A protein surface that mixes hydrocarbon with charge poses two problems at once. A binder must cover the nonpolar side chains closely enough to exclude water, yet it must not strip water from the charged groups beside them without offering something in return. The site considered here, on a KGK family protein from Nostocaceae, was of this kind, with isoleucines and a phenylalanine lying among arginines and carboxylates across helix, strand and loop.

The target sequence, possibly a single domain of the protein, was: MKNKCILLDCVDDVVLFEKDTYKISRLRELLIQQFIKKWRQEIRTYKTQLTNDSVGSLFANISAGDESIPFSEVKLNAVKDCQVLKADGRGWQKGKLEIQIFIYPNINERNNLVIEFYPYEPI

The starting binder was a nanobody (VHH) of 120 residues: EVQLAESGGGLVEPGGSLRLSCAASGRTSEIYAMGWGRQAPGKQRELVATITTDGSINYVDSVKGRFTISRDNAKNTVYLQMNSLKPEDTAVYYCNAVAIYGGREFQFSWGQGTQVTVSS

Predicted structure:
Amino acid sequence: MKNKCILLDCVDDVVLFEKDTYKISRLRELLIQQFIKKWRQEIRTYKTQLTNDSVGSLFANISAGDESIPFSEVKLNAVKDCQVLKADGRGWQKGKLEIQIFIYPNINERNNLVIEFYPYEPI
Amino acid sequence: EVQLAESGGGLVEPGGSLRLSCAASGRTSEIYAMGWGRQAPGKQRELVATITTDGSINYVDSVKGRFTISRDNAKNTVYLQMNSLKPEDTAVYYCNAVAIYGGREFQFSWGQGTQVTVSS
Repeated sequence: MKNKCILLDCVDDVVLFEKDTYKISRLRELLIQQFIKKWRQEIRTYKTQLTNDSVGSLFANISAGDESIPFSEVKLNAVKDCQVLKADGRGWQKGKLEIQIFIYPNINERNNLVIEFYPYEPI
Repeated sequence: EVQLAESGGGLVEPGGSLRLSCAASGRTSEIYAMGWGRQAPGKQRELVATITTDGSINYVDSVKGRFTISRDNAKNTVYLQMNSLKPEDTAVYYCNAVAIYGGREFQFSWGQGTQVTVSS
């Protein structure tokens, strides 16, 4: 039976990874900042050592022969075991955290990061 | 949203210096990072230098030791001091900003650009 997805967007919700705890708002901030750093990182090649491209520029488009096909959306997904304490007094719940990052390199949409929690046990 | 206005570009001889300025306006309280990119004719735009609101700075290797980014937080303005300029630095230089809204959305913004030409 598939457990119900819970969107983690309350500022007082807390996530525990093995030894470290985070308020959801702080975790989201850290993940966005780390993603921005990776997305803007300079690309190097073994042949030239230097390139003027960033990681993000690789995902602006894909080519097929002479056709350049722009990406409208780039989606990244990561899953990690965790425990969540919601600000509802029910105590810690074990489950999986799903982190999704949506990037819109070629349209005027805001990029975003969504965090969802899938408890292992039905609530 | 965030609006960016660049100034300070021009023509300079190899080995010369220029200082670029970029003023941010609009929703500046959400700005997480500002910086500079450049685009040479026929090439993709590349980031050159970035500075975060907490003062963390990064440069692309081709400009390290020659370019210096700085920020005036009171004016929401970033500067790029470009020294020891080379012909390969010739490009349109764009100011950029990253804003984080509501702690979950983020957007990259670019200015209209200022031309830098390095030639004899």

Residues are numbered sequentially along each chain, without an antibody numbering scheme. All structures and binding outcomes were computed, and none was measured.

In the starting model, the binder's CDR3 lay against the target's helical I32, F35 and I36 and formed backbone hydrogen bonds with target N111 and L113. Binder framework residues reached target R40, E42 and R44. Each mutant was built on the best design so far, the incumbent, and compared with it.

The first mutant combined R104N and F108R, and its predicted affinity fell far below that of the starting design. Binder R104 had rested against target R28, despite their like charges, and shared a backbone hydrogen bond with target L113, while binder F108 had touched target W39. The mutant could not be placed reliably on the target, so its contacts were unknown, and the loss could not be assigned to either substitution.

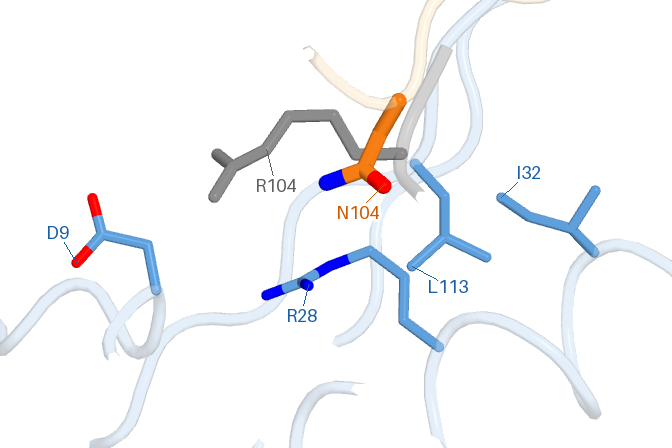
R104N, with the mutant laid onto the earlier pose near target D9, R28, I32 and L113; in the close-ups, old side chains are gray, new ones orange and target residues blue. Only one of the repeated predictions is pictured each time, with dashes for its possible hydrogen bonds; a bond that most other predictions lack is treated as absent in the text.

With I100Y and Y101H, the binder was predicted to grip the target less well. Its I100 had covered target I32 and I36, and its Y101 had lain against target R110. No dependable complex emerged. A bulkier residue on the isoleucines or a smaller ring beside the arginine could each have been responsible.

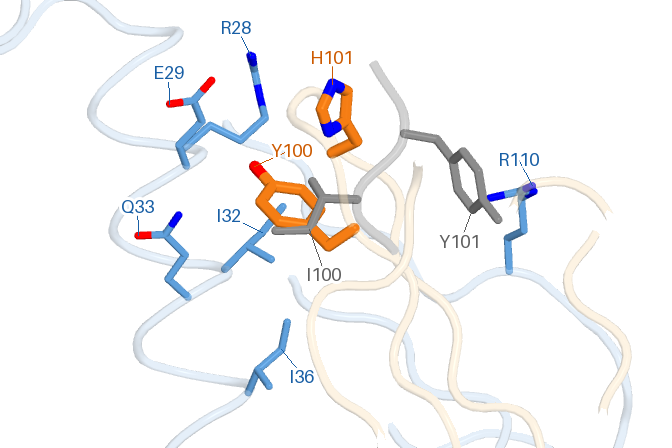
I100Y and Y101H, with target residues including I32, I36 and R110.

The pair A33E and F108R seemed, in the prediction, to enhance affinity. Binder A33, in CDR1, had made no steady contact, whereas E33 lay against target R40 and formed a salt bridge with it. Binder T50 also came into contact with R40, while binder N96 lost its hydrogen bond to that residue. The new R108 gave up the contact with target W39 and brought a positive charge close to R40. The salt bridge was the most obvious gain, although this mutant alone could not apportion the credit. Both substitutions were carried forward in the new incumbent.

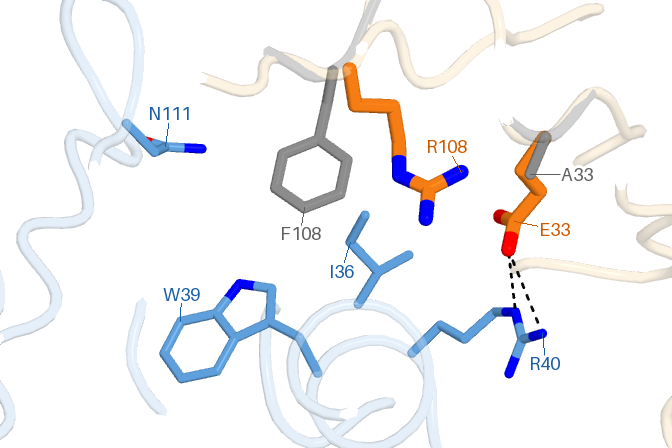
A33E and F108R, with target I36, W39, R40 and N111.

Once Y32H and R104Q were made, the binder was expected to hold the target far more loosely than the incumbent did. Binder Y32 had covered target Q33 and I36, and in this incumbent binder R104 also formed a salt bridge with target D9. Glutamine could not supply that charge, and histidine offered less surface than tyrosine. Either might have mattered, but the mutant had no trustworthy pose to inspect.

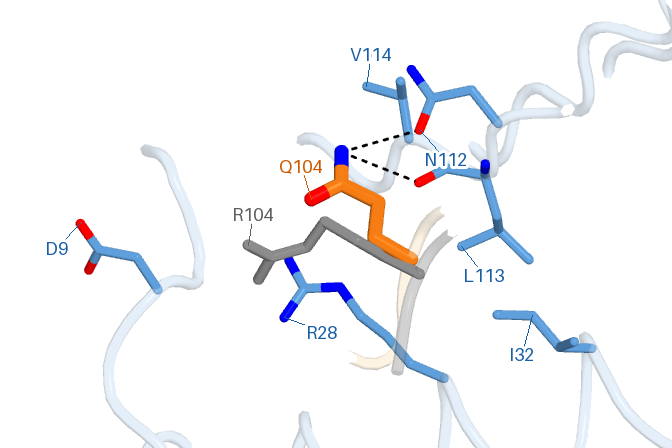
R104Q, with target residues including D9, R28 and L113.

For E105Y with F106V, the model expected binding to fall steeply, and it found no settled complex. Binder E105 had formed a salt bridge with target R110. Binder F106 had occupied a pocket lined by target I32, F35, I36, I103, N111 and N112, with its backbone hydrogen-bonded to that of N111. The mutant thus removed a charge pair and much of the pocket's filling together, leaving their separate costs unknown.

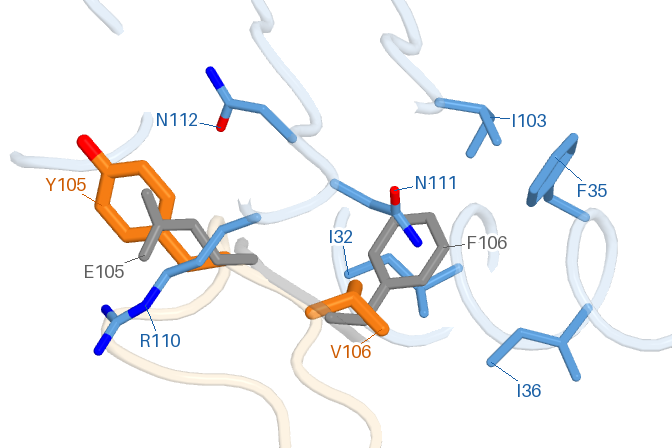
E105Y and F106V, with target residues including I32, F35, I36, I103 and R110.

Against the incumbent, E33W was predicted to lose on binding by a wide margin. Tryptophan can stack against an arginine, but it cannot replace the salt bridge that binder E33 had made with target R40, and it needs much more room. No reliable pose was found. Since this was a single substitution, the position clearly mattered, whether through lost charge, added bulk or both.

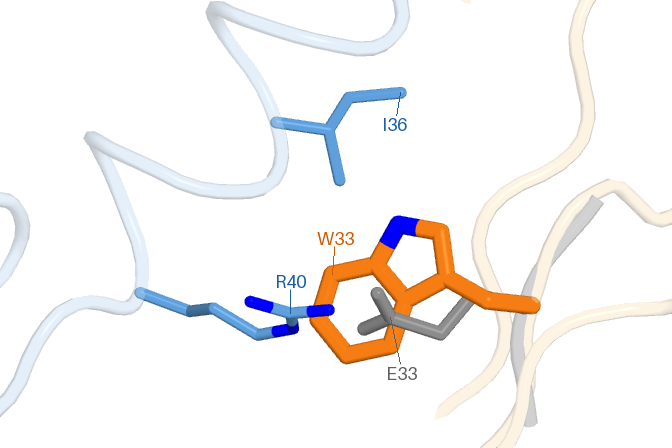
E33W, with the mutant laid onto the earlier pose beside target I36 and R40.

Predicted affinity decreased sharply following G103S and F106Y, and the mutant's placement was uncertain. Binder G103 had only grazed target R28 and I32, but glycine permits backbone angles that serine adopts less readily. Tyrosine at binder position 106 kept the ring while adding a hydroxyl, which might have lacked a partner in the largely nonpolar pocket. Neither explanation could be tested from this pair.

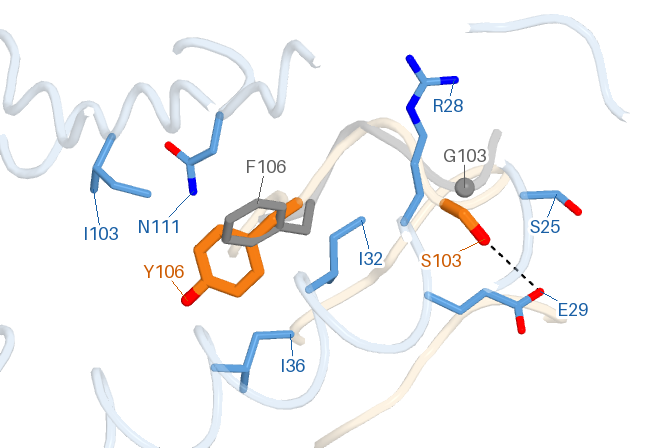
G103S and F106Y, with target residues including R28, I32, I36, I103 and N111.

With F106L alone, the modelled binder gripped the target far worse and had no well-defined pose. Leucine is hydrophobic, but it is smaller than phenylalanine and lacks its flat face. Hydrophobicity by itself was therefore apparently insufficient in the pocket formed around target I32, F35, I36 and I103.

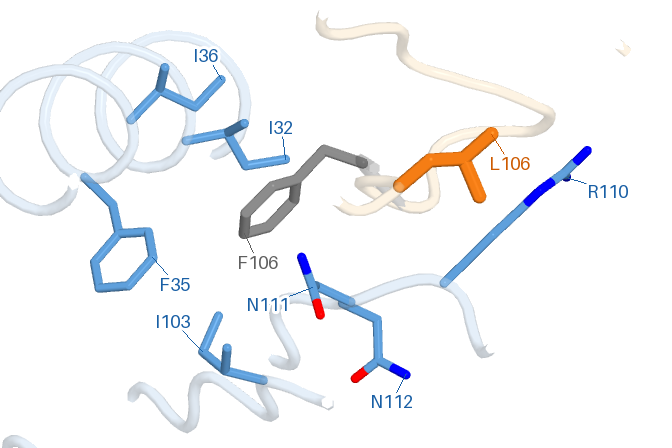
F106L, with the mutant laid onto the earlier pose among target residues including I32, F35, I36 and I103.

Y32T together with E105D appeared to diminish predicted affinity greatly. Threonine removed the binder's ring from target Q33 and I36. Aspartate kept the charge that had paired with target R110, but on a side chain one methylene shorter. With no credible complex to examine, it remained open whether the lost ring or the shortened reach had done the damage.

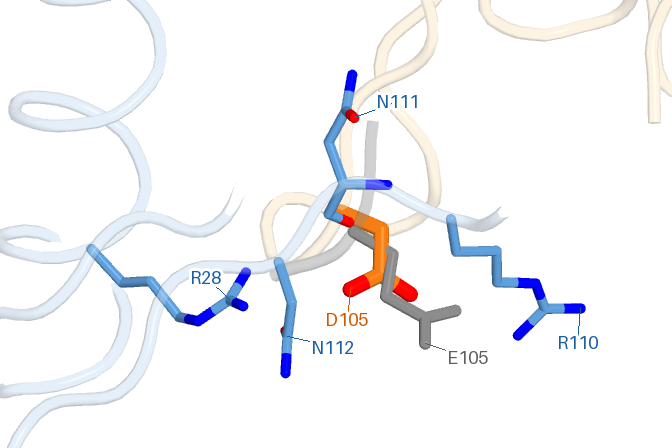
E105D, with target R28, R110, N111 and N112.

Once I100L was made, the binder was predicted to hold the target much more loosely. Binder I100 had touched both I32 and I36 of the target, whereas leucine touched only I32. Elsewhere, binder T50 left target R40 and binder Q107 lost its hydrogen bond to target N108. New contacts, from binder D61 to target L50 and from binder F106 to target I101, evidently did not compensate. Because leucine and isoleucine are isomers, the result pointed to shape: branching at the beta carbon probably suited this patch of helix.

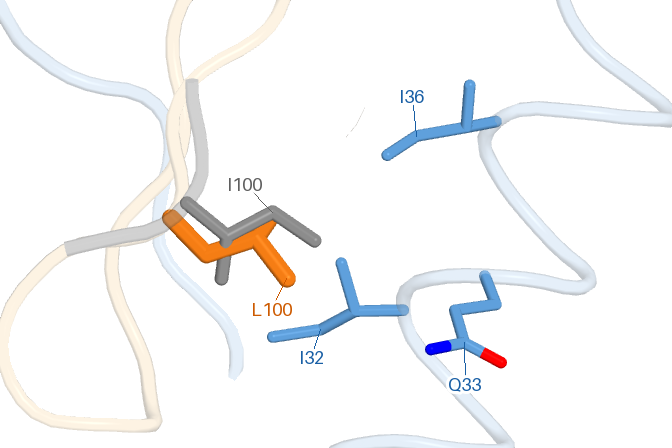
I100L, with target I32, Q33 and I36.

For the reversion R108F, the model expected binding to fall. The restored phenylalanine touched target W39 and R40, the like-charge approach to R40 disappeared, and binder N96 regained its hydrogen bond. These looked like gains, and the contacts did not fully explain the result. However, binder E33 and T50 both lost their close packing against R40, although the E33 salt bridge remained. Arginine at binder position 108 may have helped indirectly, by letting those residues settle around R40, and it was retained.

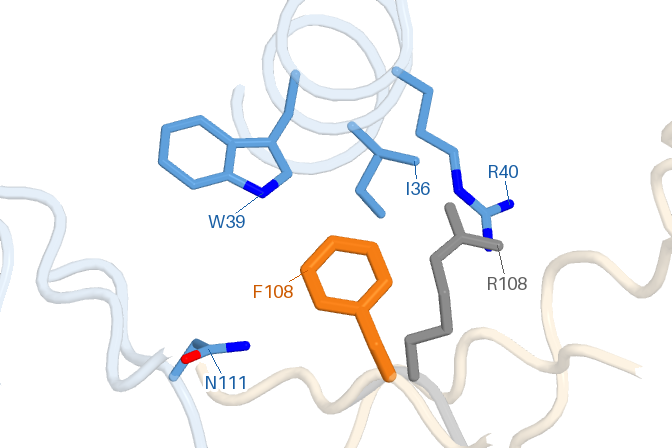
R108F, with target I36, W39, R40 and N111.

Against the incumbent, T50V was the likely winner on predicted binding. Valine has nearly the shape of threonine, with a methyl in place of the hydroxyl, and this CDR2 residue stayed in contact with target R40. Binder N58 also gained a hydrogen bond to R40. An arginine has a hydrocarbon stem as well as a charged tip, and a nonpolar neighbor may have suited it better. The mutant became the incumbent.

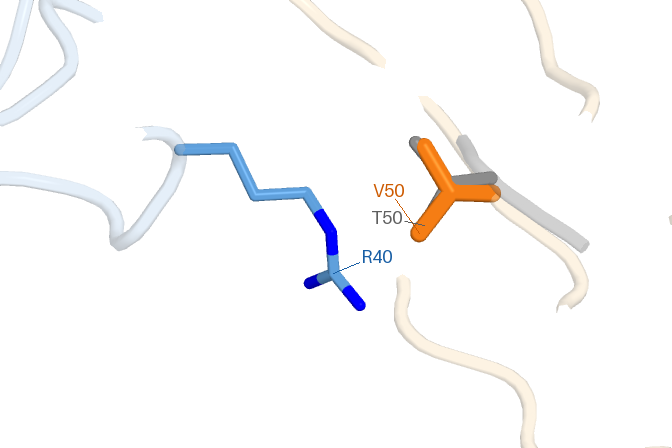
T50V, with target R40.

Predicted affinity decreased greatly following the reversion E33A, and the binder no longer had a dependable pose. Alanine removed the salt bridge to target R40, and the packing that accompanied it, without adding bulk. Since both a small and a large neutral residue had now fared badly at binder position 33, the carboxylate was probably what counted.

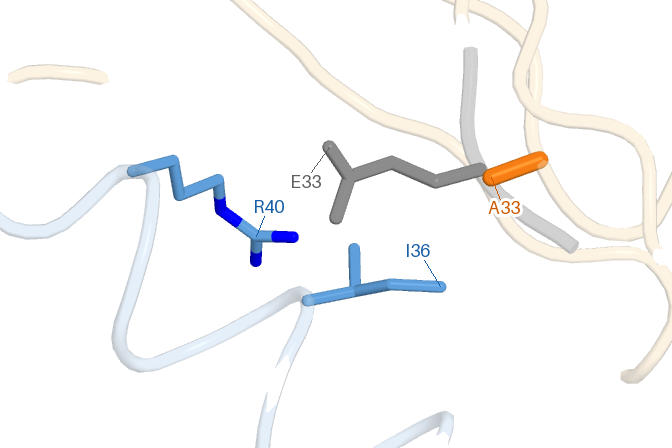
E33A, with target I36 and R40.

With E33N and F106Q, the binder was expected to grip far worse, and no convincing complex was obtained. Asparagine offered target R40 no negative charge, while glutamine put a polar amide where the binder's ring had met the target's isoleucines. The result agreed with the single mutants at both positions without separating their effects.

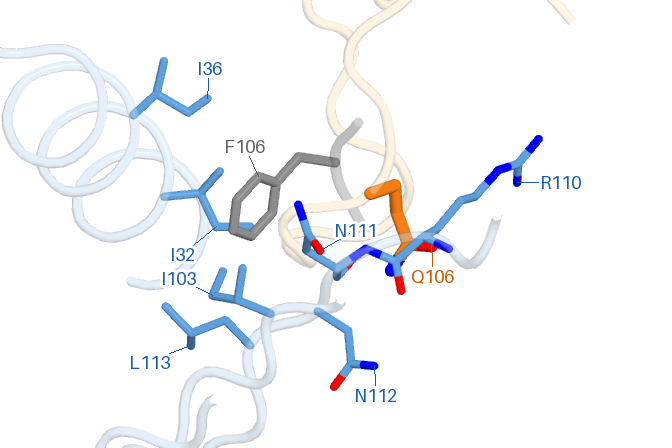
F106Q, with the mutant laid onto the earlier pose near target residues including I32, I36, I103 and N111.

Y32D seemed to diminish the computed affinity severely. The binder's new aspartate formed a hydrogen bond with target Q33, but the tyrosine's packing against Q33 and I36 was gone. Binder N58 also lost its hydrogen bond to target R40, and binder V60 and D61 drew away from target E42. An added hydrogen bond was apparently poor payment for uncovering nonpolar surface, a reading consistent with the earlier pairs that put histidine or threonine here.

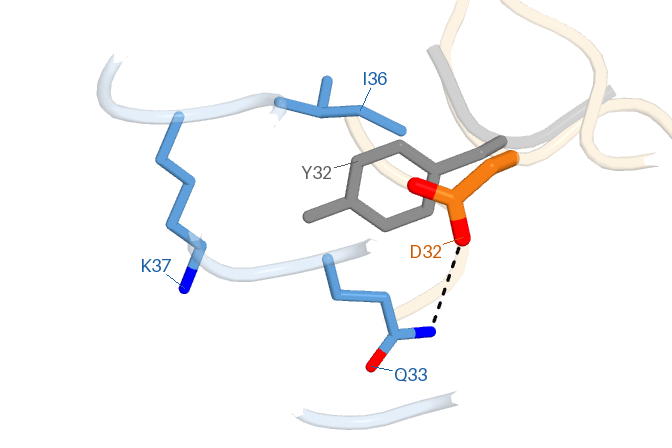
Y32D, with target Q33, I36 and K37.

Once F106W was made, the binder was predicted to hold the target more tightly than the incumbent did. Tryptophan kept the phenylalanine's packing partners and extended to target I101 and L113. The backbone-to-backbone hydrogen bond with target N111 survived, though a further hydrogen bond to that residue was lost. The pocket seemed to have room for a larger aromatic system, which agreed with the poor showing of the smaller leucine. Tyrosine, having been tried only alongside G103S, remained ambiguous. W106 was carried forward.

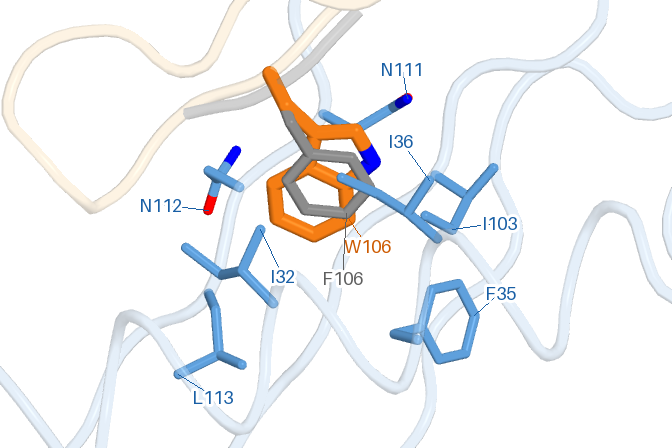
F106W, with target residues including I32, F35, I36, I103 and L113.

For V50F with R104K, the model expected binding to hold about level. Binder F50 touched target R40, as valine had. Binder K104 preserved the salt bridge with target D9, the contact with R28 and the backbone hydrogen bond with L113, and it no longer brought its charge close to R28. Both substitutions seemed tolerated, although opposing effects could have cancelled. The incumbent stood.

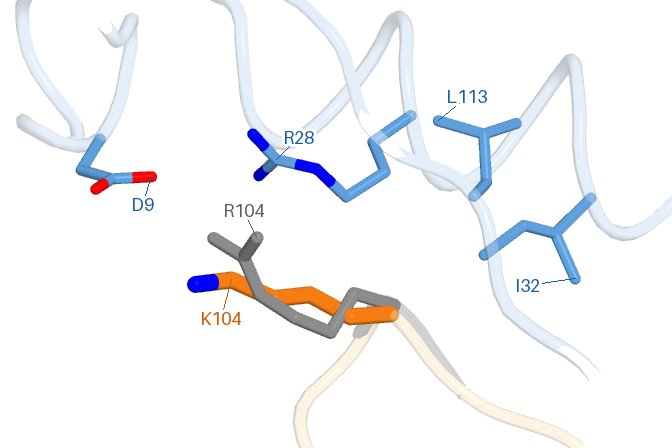
R104K, with target D9, R28, I32 and L113.

The best design overall therefore carried A33E, T50V, F106W and F108R. It was predicted to bind far better than the starting nanobody, and its interface was modelled with confidence.

Its sequence was: EVQLAESGGGLVEPGGSLRLSCAASGRTSEIYEMGWGRQAPGKQRELVAVITTDGSINYVDSVKGRFTISRDNAKNTVYLQMNSLKPEDTAVYYCNAVAIYGGREWQRSWGQGTQVTVSS

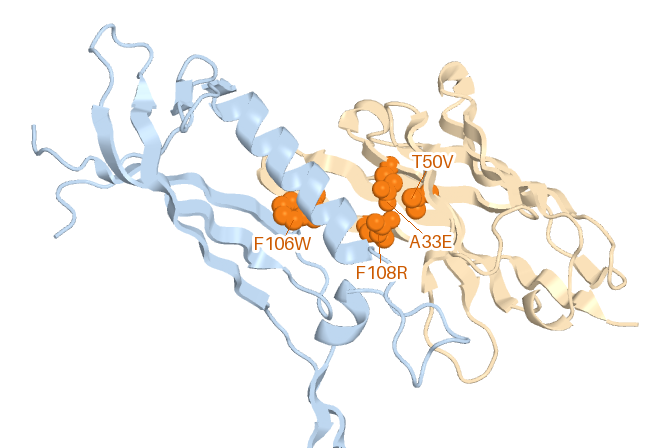
The whole final complex, with the target pale blue, the binder pale orange and the side chains that differ from the start shown as orange spheres.

Taken together, the predictions favored a large aromatic side chain at binder position 106, with tryptophan the best of those tried, filling the pocket around target I32, F35, I36, I101, I103 and L113. They favored covering the adjoining helix with the binder's I100 and Y32. Target R40 was best served by glutamate at binder position 33, a nonpolar residue at 50 and, for less clear reasons, arginine at 108. A long, positively charged side chain at binder position 104 facing target D9, and glutamate at 105 facing target R110, also appeared suitable, though both positions were varied only in pairs. The changes to avoid, by these predictions, were shrinking the residue in the pocket, neutralizing binder position 33, replacing the ring at 32 with a small polar group, and treating leucine as equivalent to isoleucine at 100.